Interviewer: The target is an XRE family transcriptional regulator from Bacillota: MITLRIAELLEEKNLTRYWLAQQTGIKYQTIDGYYKNKIVRYDSYILDKICHALHCTPAELFYYDDEES

The starting antibody Fv, numbered sequentially along each heavy (HC) and light (LC) chain, is: VH: QVQLVQSGAEVKKPGSSVKVSCKASGGTFDKYFISWVRQAPGQGLEYLGEVAAGYDETNYNKKFKGRVTITADKSTSTAYMELSSLRSEDTAVYYCARAIGFDDDDDDGFAYWGQGTMVTVSS VL: DVVMTQSPLSLPVTLGQPASISCRSSQSLQNLAGENFLNWFQQRPGQSPRRLIYKASNRDSGVPDRFSGSGSGTDFTLKISRVEAEDVGVYYCMQNLALPITFGQGTKLEIK

Structure prediction before any mutation:
Amino acid sequence: MITLRIAELLEEKNLTRYWLAQQTGIKYQTIDGYYKNKIVRYDSYILDKICHALHCTPAELFYYDDEES
Amino acid sequence: QVQLVQSGAEVKKPGSSVKVSCKASGGTFDKYFISWVRQAPGQGLEYLGEVAAGYDETNYNKKFKGRVTITADKSTSTAYMELSSLRSEDTAVYYCARAIGFDDDDDDGFAYWGQGTMVTVSS
Amino acid sequence: DVVMTQSPLSLPVTLGQPASISCRSSQSLQNLAGENFLNWFQQRPGQSPRRLIYKASNRDSGVPDRFSGSGSGTDFTLKISRVEAEDVGVYYCMQNLALPITFGQGTKLEIK
């Protein structure tokens, strides 16, 4: 399963979804959806802004778990 | 019209706790953060923390070192702020405010404030 | 924490004259989209704070057009073009880019 490590990265940096939404200019509802891994179609603009705000690469942002469910 | 109505004034002894309520009406309670701000007599404004009832996020000012607990009850559209281990310097007016919203129709927060709740801590 | 510094802290002004309040932040309040997360509030005696300006320059609904905000990054200004008697009170700047949310010390506007 492909997921985003937003929650882990925010916690490591002592930051919040509130901060991420404000910093990126992206609506809180959208940030929350990415944070909770509730989305299945990724917007490259949103991913770009999140990476800029968190000072990370897409490789650091994504996590792939190929464990069978 | 949006309204935030707070519970009445409280007189507390040092070492006790106070829980102030903030009932929201005239809007969708779970579309916004509800923030808590206090103002000691003759002093400025100080942020305590906030809760988003529609999301599982609560944020606290670390200055209070875990003495503050902020909760929300969606069924009554009411936010609560509890401050424990009260000291005389906690004497203040406590305000709730509707903070940042979650969609396009929301302004950038703090447009609506409760009337304030005076909390007096004295022996 | 982002430190917000207002000046002046006391502002006596003659009715009908302009007034200007400065707010400086210890960190930039500009986000990646170029928005400045600086807000201005008025608190009249005995009342709750009232928002005047959000995102540095946007006047809130119902706020008279004699109030205007400007600035970016770390330096911001609230201006009142013609002070009226009803403008008496304390004015606060507030940043909401970073947590904790922080306020300036307040500027007391009085009619001299």
């Amino acid at each position: 399963m492909i997921t985003l490590r937003i929650a882990e990265l925010l916690e490591e940096k002592n930051l919040t979804r509130y901060w991420l939404a404000q910093q990126t200019g992206i609506k809180y509802q959208t940030i929350d959806g990415y944070y909770k891994n509730k989305i299945v179609r990724y917007d490259s603009y949103i991913l770009d802004k999140i990476c800029h705000a968190l000072h990370c690469t897409p490789a650091e942002l994504f996590y792939y778990d190929d464990e069978e469910s | 019209q949006v309204q935030l109505v707070q519970s009445g004034a409280e007189v507390k002894k040092p070492g006790s706790s106070v829980k102030v309520s903030c009932k929201a009406s005239g809007g969708t309670f779970d579309k916004y953060f509800i923030s808590w701000v206090r103002q000691a007599p003759g002093q400025g404004l100080e942020y305590l923390g906030e809760v988003a009832a529609g999301y599982d996020e609560t944020n606290y000012n670390k200055k209070f070192k875990g003495r503050v607990t902020i909760t929300a009850d969606k069924s009554t559209s009411t936010a609560y702020m509890e401050l424990s281990s009260l000291r005389s310097e906690d004497t203040a007016v406590y305000y709730c405010a509707r903070a940042i919203g979650f969609d396009d129709d929301d302004d950038d927060g703090f447009a609506y404030w409760g009337q304030g709740t005076m909390v007096t801590v004295s022996s | 924490d982002v430190v917000m510094t207002q000046s002046p802290l006391s502002l006596p002004v003659t009715l009908g004259q302009p007034a200007s309040i400065s707010c400086r932040s210890s960190q930039s309040l500009q986000n990646l989209a170029g928005e400045n997360f600086l807000n201005w509030f008025q608190q009249r005696p005995g009342q709750s704070p009232r928002r005047l300006i959000y995102k540095a320059s946007n006047r809130d609904s119902g706020v008279p057009d004699r109030f205007s905000g400007s600035g970016s990054g770390t330096d911001f200004t609230l201006k009142i073009s013609r002070v009226e008697a009803e403008d008496v009170g304390v004015y606060y700047c507030m940043q909401n880019l970073a947590l904790p949310i922080t306020f300036g010390q307040g500027t007391k506007l009085e009619i001299k």

Designer: Every structure, and every gain, loss or lack of change in binding, is computed rather than measured.

Interviewer: Is predicted binding preserved, improved or reduced following LC Ala33Ser/Leu97Ser?

Designer: Greatly reduced. LC Ala33 only grazes target Thr24, while LC Leu97, in CDR-L3, rests against target Gln22. With two small polar serines there, the antibody cannot be placed reliably on the target. This mutant alone cannot separate their effects.

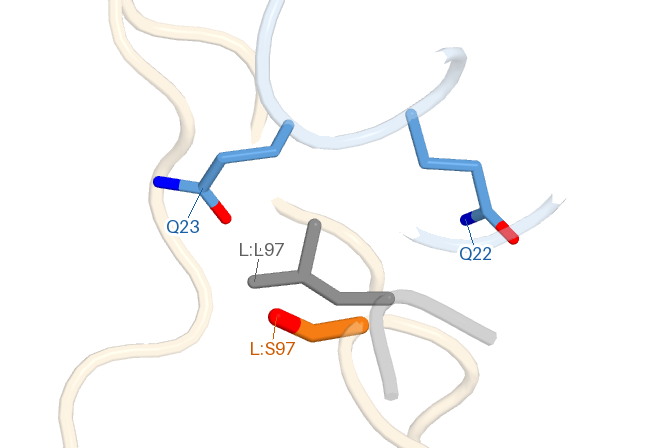
LC Leu97Ser is shown with the old side chain gray, the new one orange, and target Gln22 and Gln23 blue. These views use one predicted model apiece and draw its polar contacts as dashes; the text counts only contacts that most of the models share.

Interviewer: What would you anticipate from HC Phe102Gln?

Designer: Essentially no change in predicted binding. The CDR-H3 phenylalanine lies against target Tyr28, whereas glutamine just brushes target Lys27, Tyr28 and Gln29. That ring contact seems dispensable.

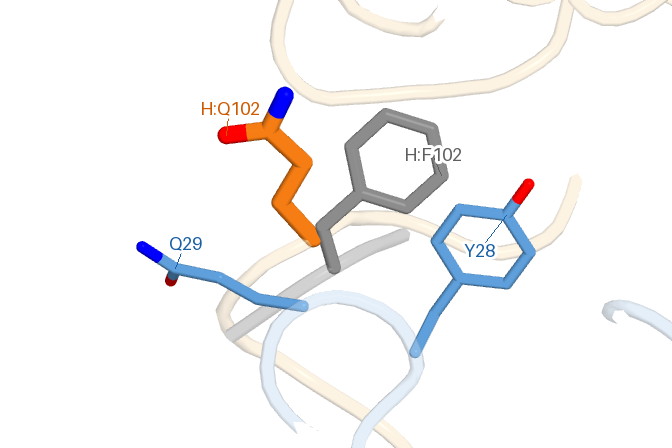
HC Phe102Gln is shown with target Tyr28 and Gln29.

Interviewer: Might LC Asn31Tyr be expected to bind more poorly?

Designer: Yes, much poorer binding is expected. This CDR-L1 asparagine hydrogen-bonds to the backbone of target Gln22 and sits against target Gln23. The mutant has no dependable binding geometry, perhaps because tyrosine is too bulky to reproduce that close polar contact.

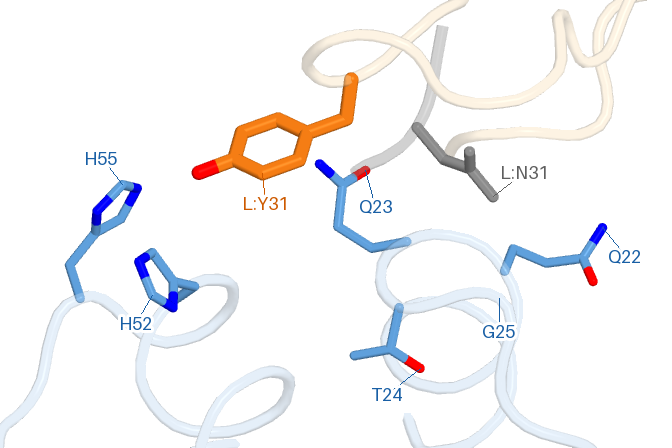
LC Asn31Tyr is shown with target residues including Gln22, Gln23 and His52.

Interviewer: Does HC Tyr55Phe preserve, improve or reduce modelled binding?

Designer: It preserves it in the predictions. The CDR-H2 ring still meets target Tyr28 and Asp32 and adds target Gln29, so the hydroxyl appears unnecessary. Nearby, HC Glu57 loses its packing against target Tyr28 and comes near the like charge of target Asp32.

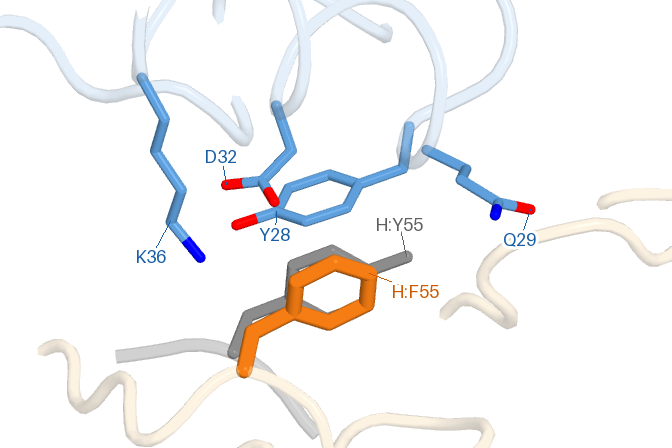
HC Tyr55Phe is shown with target Tyr28, Gln29, Asp32 and Lys36.

Interviewer: What outcome would you expect for HC Phe33Thr?

Designer: About the same predicted binding. Threonine gives up the CDR-H1 ring's contacts with target Tyr18 and Tyr28. HC Glu57 also lets go of target Tyr28, and LC Asn96 of target Tyr18. New contacts may compensate: HC Glu57 meets target Thr16 and hydrogen-bonds to the target backbone at Arg17, as HC Asn59 does at target Asn14.

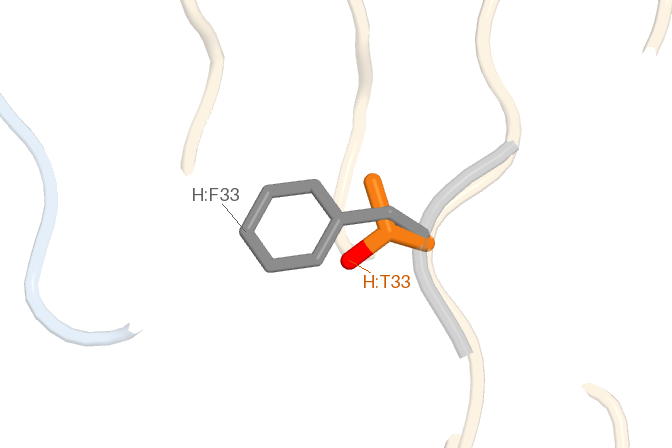
HC Phe33Thr is shown in close-up.

Interviewer: Might HC Glu57Tyr/LC Asn96Leu bind less well?

Designer: Yes, far weaker binding is predicted. HC Glu57 forms a salt bridge with target Arg17 and hydrogen-bonds to target Tyr28 and the backbone of target Tyr18. The LC Asn96 backbone bonds to target Tyr18 and Gln22. No trustworthy complex emerges for the mutant. Losing the carboxylate is a plausible cause, but either substitution could be responsible.

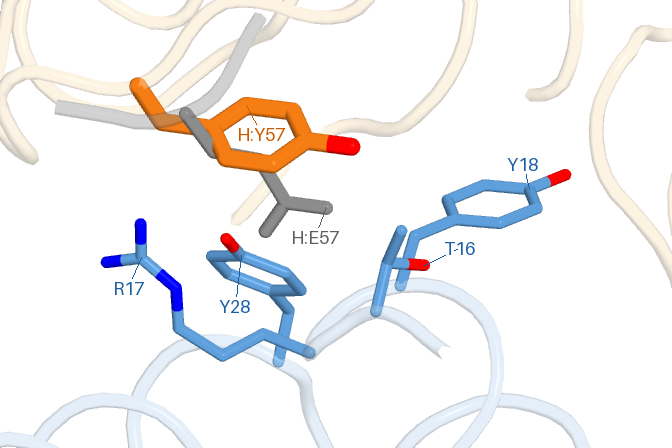
HC Glu57Tyr is shown with target Thr16, Arg17, Tyr18 and Tyr28.

Interviewer: Is binding preserved, improved or reduced with LC Leu32His/Phe37Ser?

Designer: Reduced, by prediction. LC Leu32 nestles against target Gln23, His52 and Ala53, sharing a backbone hydrogen bond with the first, while LC Phe37 covers target Gln22. The mutant's placement is uncertain. Making both CDR-L1 side chains polar probably costs packing against these helical residues, though neither substitution is isolated.

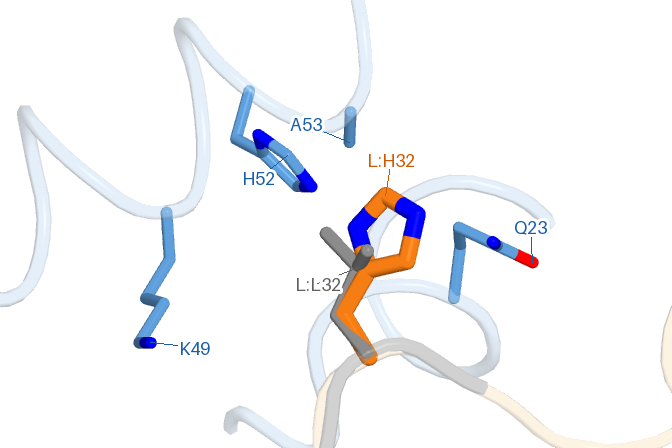
LC Leu32His is shown with target Gln23, Lys49, His52 and Ala53.

Interviewer: What would you anticipate from LC Leu97Ser alone?

Designer: A steep decline in predicted binding. Leucine leans on target Gln22, and with serine no reliable arrangement emerges. This substitution is therefore damaging even without LC Ala33Ser, presumably because serine is too short and polar to cover the glutamine. The starting design is still the running best.

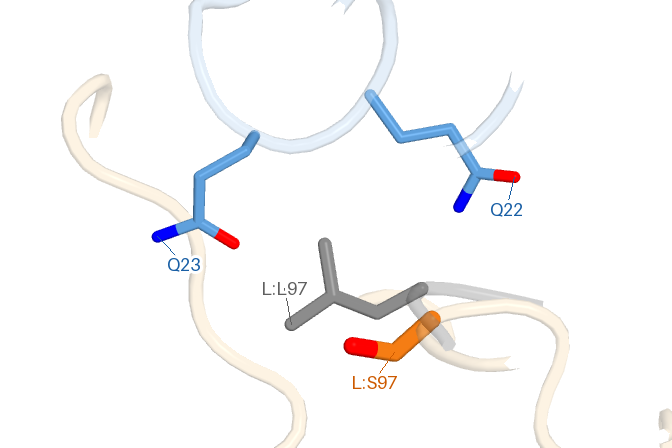
LC Leu97Ser is shown with target Gln22 and Gln23.

Interviewer: Might HC Gly101Pro be expected to bind more poorly?

Designer: No, it is predicted to bind better, and becomes the running best. Neither residue touches the target consistently, but HC Glu50 now meets target Tyr18. Replacing a flexible glycine may steady CDR-H3.

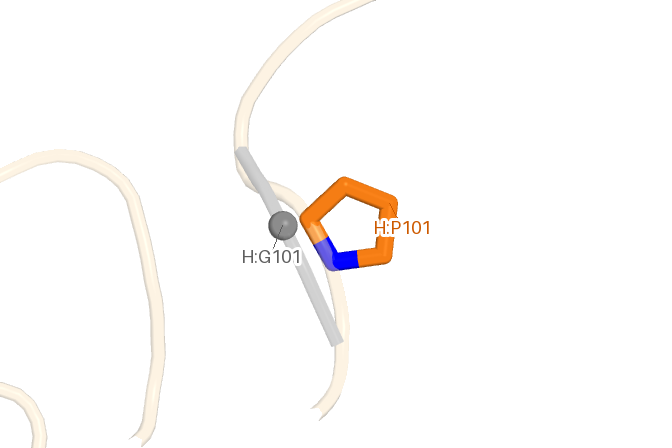
HC Gly101Pro is shown in close-up.

Interviewer: Does adding HC Ala99Gly/LC Gln30Leu preserve, improve or reduce binding?

Designer: Predicted binding improves greatly, and both substitutions join the running best. Neither position holds a lasting target contact before or after. HC Asp56 regains the starting design's salt bridges to target Arg17 and Lys36, although it also nears the negative target Asp32. HC Tyr55 loses a backbone hydrogen bond to target Arg17 and contact with target Gln29. The benefit looks indirect and cannot be assigned to either substitution.

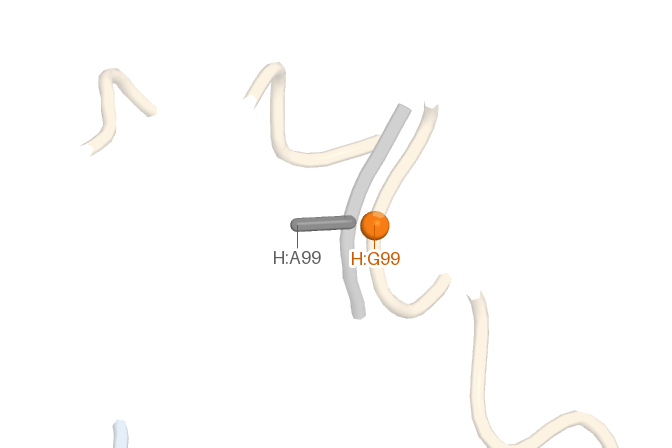
HC Ala99Gly is shown in close-up.

Interviewer: What outcome would you expect for HC Thr28Ser?

Designer: Essentially no computed change. Neither side chain engages the target from this CDR-H1 position, so the methyl group seems unimportant. Threonine stays.

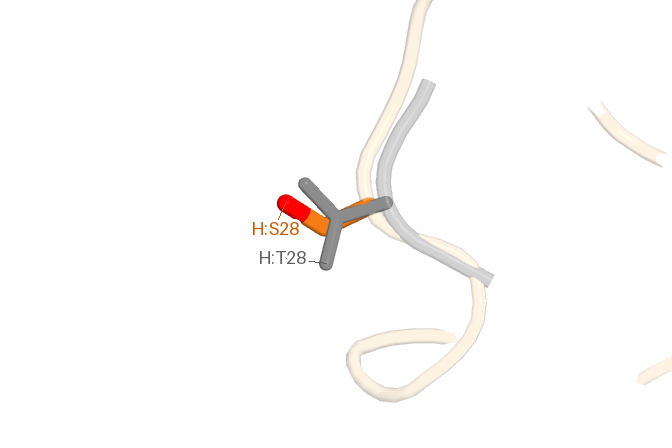
HC Thr28Ser is shown in close-up.

Interviewer: Might HC Glu57Ser bind less well?

Designer: Yes, poorer binding is expected. In the running best, glutamate pairs with target Arg17 and hydrogen-bonds to target Thr16, Tyr28 and the Tyr18 backbone. Serine merely skims target Tyr28. HC Phe33 and Glu50 also lose their packing against target Tyr18, and HC Tyr55 against target Tyr28. Glutamate's reach and charge appear to anchor this patch, and it is retained.

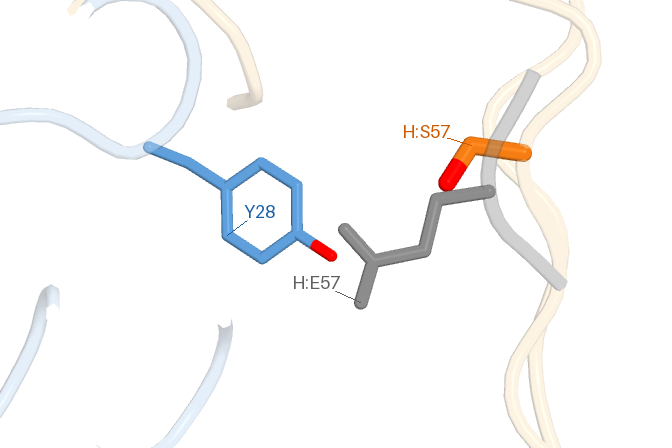
HC Glu57Ser is shown with target Tyr28.

Interviewer: Is binding preserved, improved or reduced following HC Pro101Ala?

Designer: Preserved, as modelled. Both residues touch target Tyr28 only lightly. The earlier gain may therefore reflect the removal of glycine more than anything specific to proline's ring. The running best keeps proline.

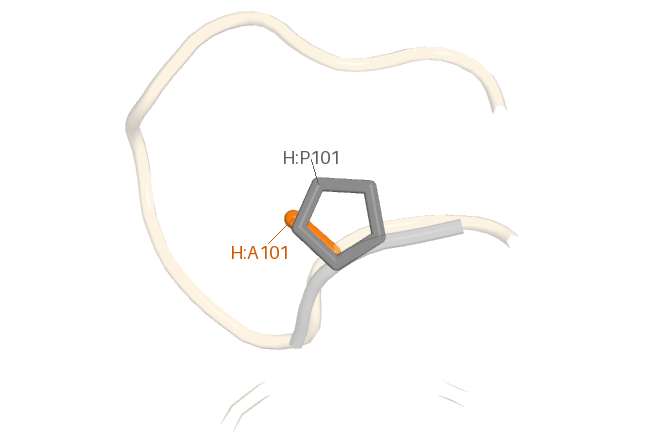
HC Pro101Ala is shown in close-up.

Interviewer: What would you anticipate from LC Phe37Leu?

Designer: An improvement in predicted binding, making this the running best. Leucine keeps the contact with target Gln22, and LC Leu97 now also reaches target Gln23. A smaller side chain that remains hydrophobic may let the light chain fit the helix more closely.

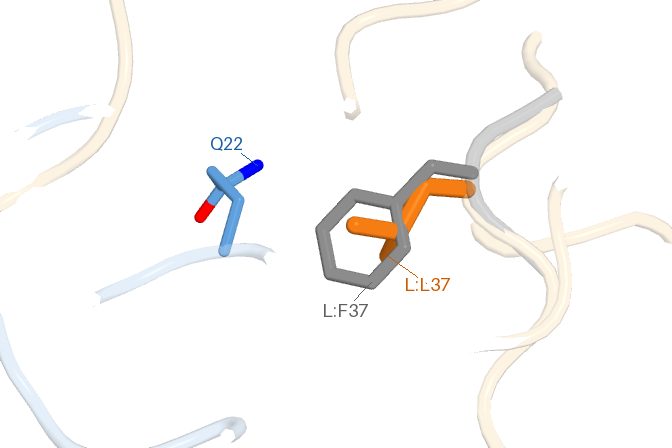
LC Phe37Leu is shown with target Gln22.

Interviewer: Might LC Ala33Thr be expected to bind more poorly?

Designer: No, similar binding is expected. Alanine grazes target Gln23, Thr24 and Gly25, and threonine grazes target Thr24, Gly25, Tyr45 and Lys49. LC Leu32 gains packing against target Thr24 without evident benefit, so alanine stays.

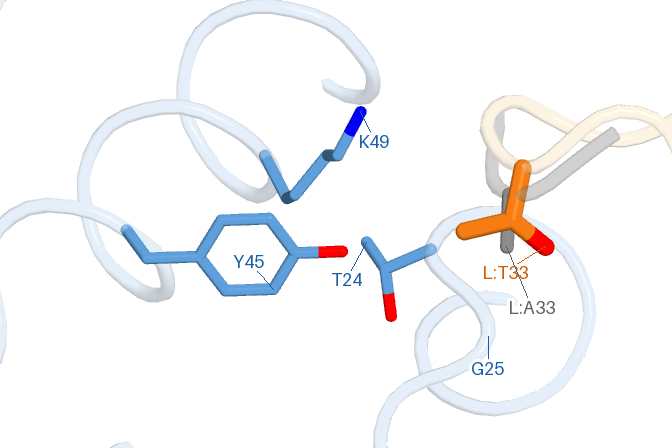
LC Ala33Thr is shown with target Thr24, Gly25, Tyr45 and Lys49.

Interviewer: Does HC Asp108His preserve, improve or reduce binding?

Designer: Computed binding is preserved. Neither residue makes a persistent target contact, which suggests this CDR-H3 charge matters little. The substitution is not carried forward.

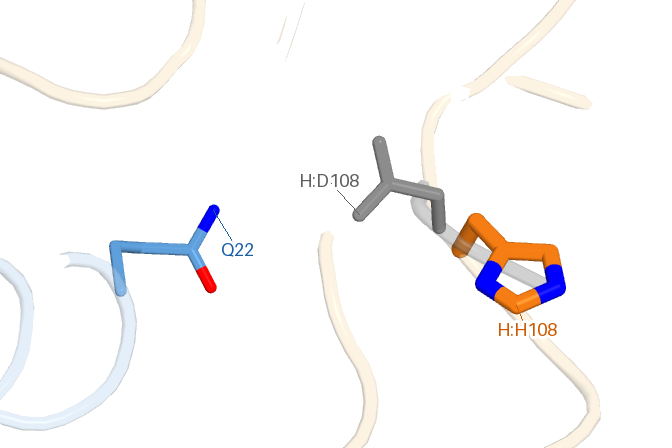
HC Asp108His is shown with target Gln22.

Interviewer: Which design ranks highest overall?

Designer: The one carrying HC Ala99Gly/Gly101Pro and LC Gln30Leu/Phe37Leu. Its interface is confidently modelled, and it is predicted to bind far better than the start: VH: QVQLVQSGAEVKKPGSSVKVSCKASGGTFDKYFISWVRQAPGQGLEYLGEVAAGYDETNYNKKFKGRVTITADKSTSTAYMELSSLRSEDTAVYYCARGIPFDDDDDDGFAYWGQGTMVTVSS VL: DVVMTQSPLSLPVTLGQPASISCRSSQSLLNLAGENLLNWFQQRPGQSPRRLIYKASNRDSGVPDRFSGSGSGTDFTLKISRVEAEDVGVYYCMQNLALPITFGQGTKLEIK

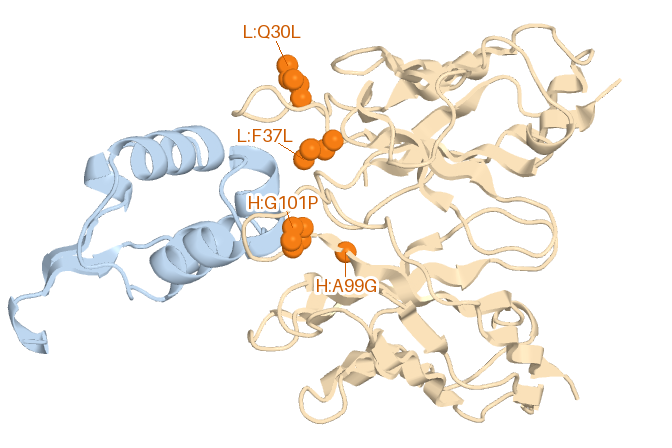
The final complex is shown with the target pale blue, the binder pale orange and the substituted side chains as orange spheres.

Interviewer: What does this target want from a binder?

Designer: The predictions favor two anchors. One is a long acidic side chain at HC 57, pairing with target Arg17 and hydrogen-bonding to target Tyr28 and the Tyr18 backbone, with HC Asp56 forming salt bridges alongside. The other surrounds target Gln22 and Gln23: a compact hydrogen-bonding asparagine at LC 31 and hydrophobic leucines at LC 37 and 97. LC Leu32 and Asn96 also contact this helix, though their evidence comes only from double mutants.

Behind the interface, the predictions favor proline or alanine at HC 101, and HC Gly99 together with LC Leu30. They tolerate losing the ring at HC 33 or 102, or the hydroxyl at HC 55, one at a time. They argue against shortening HC Glu57 to serine and, more strongly, against a bulky tyrosine at LC 31 or a small polar serine at LC 97.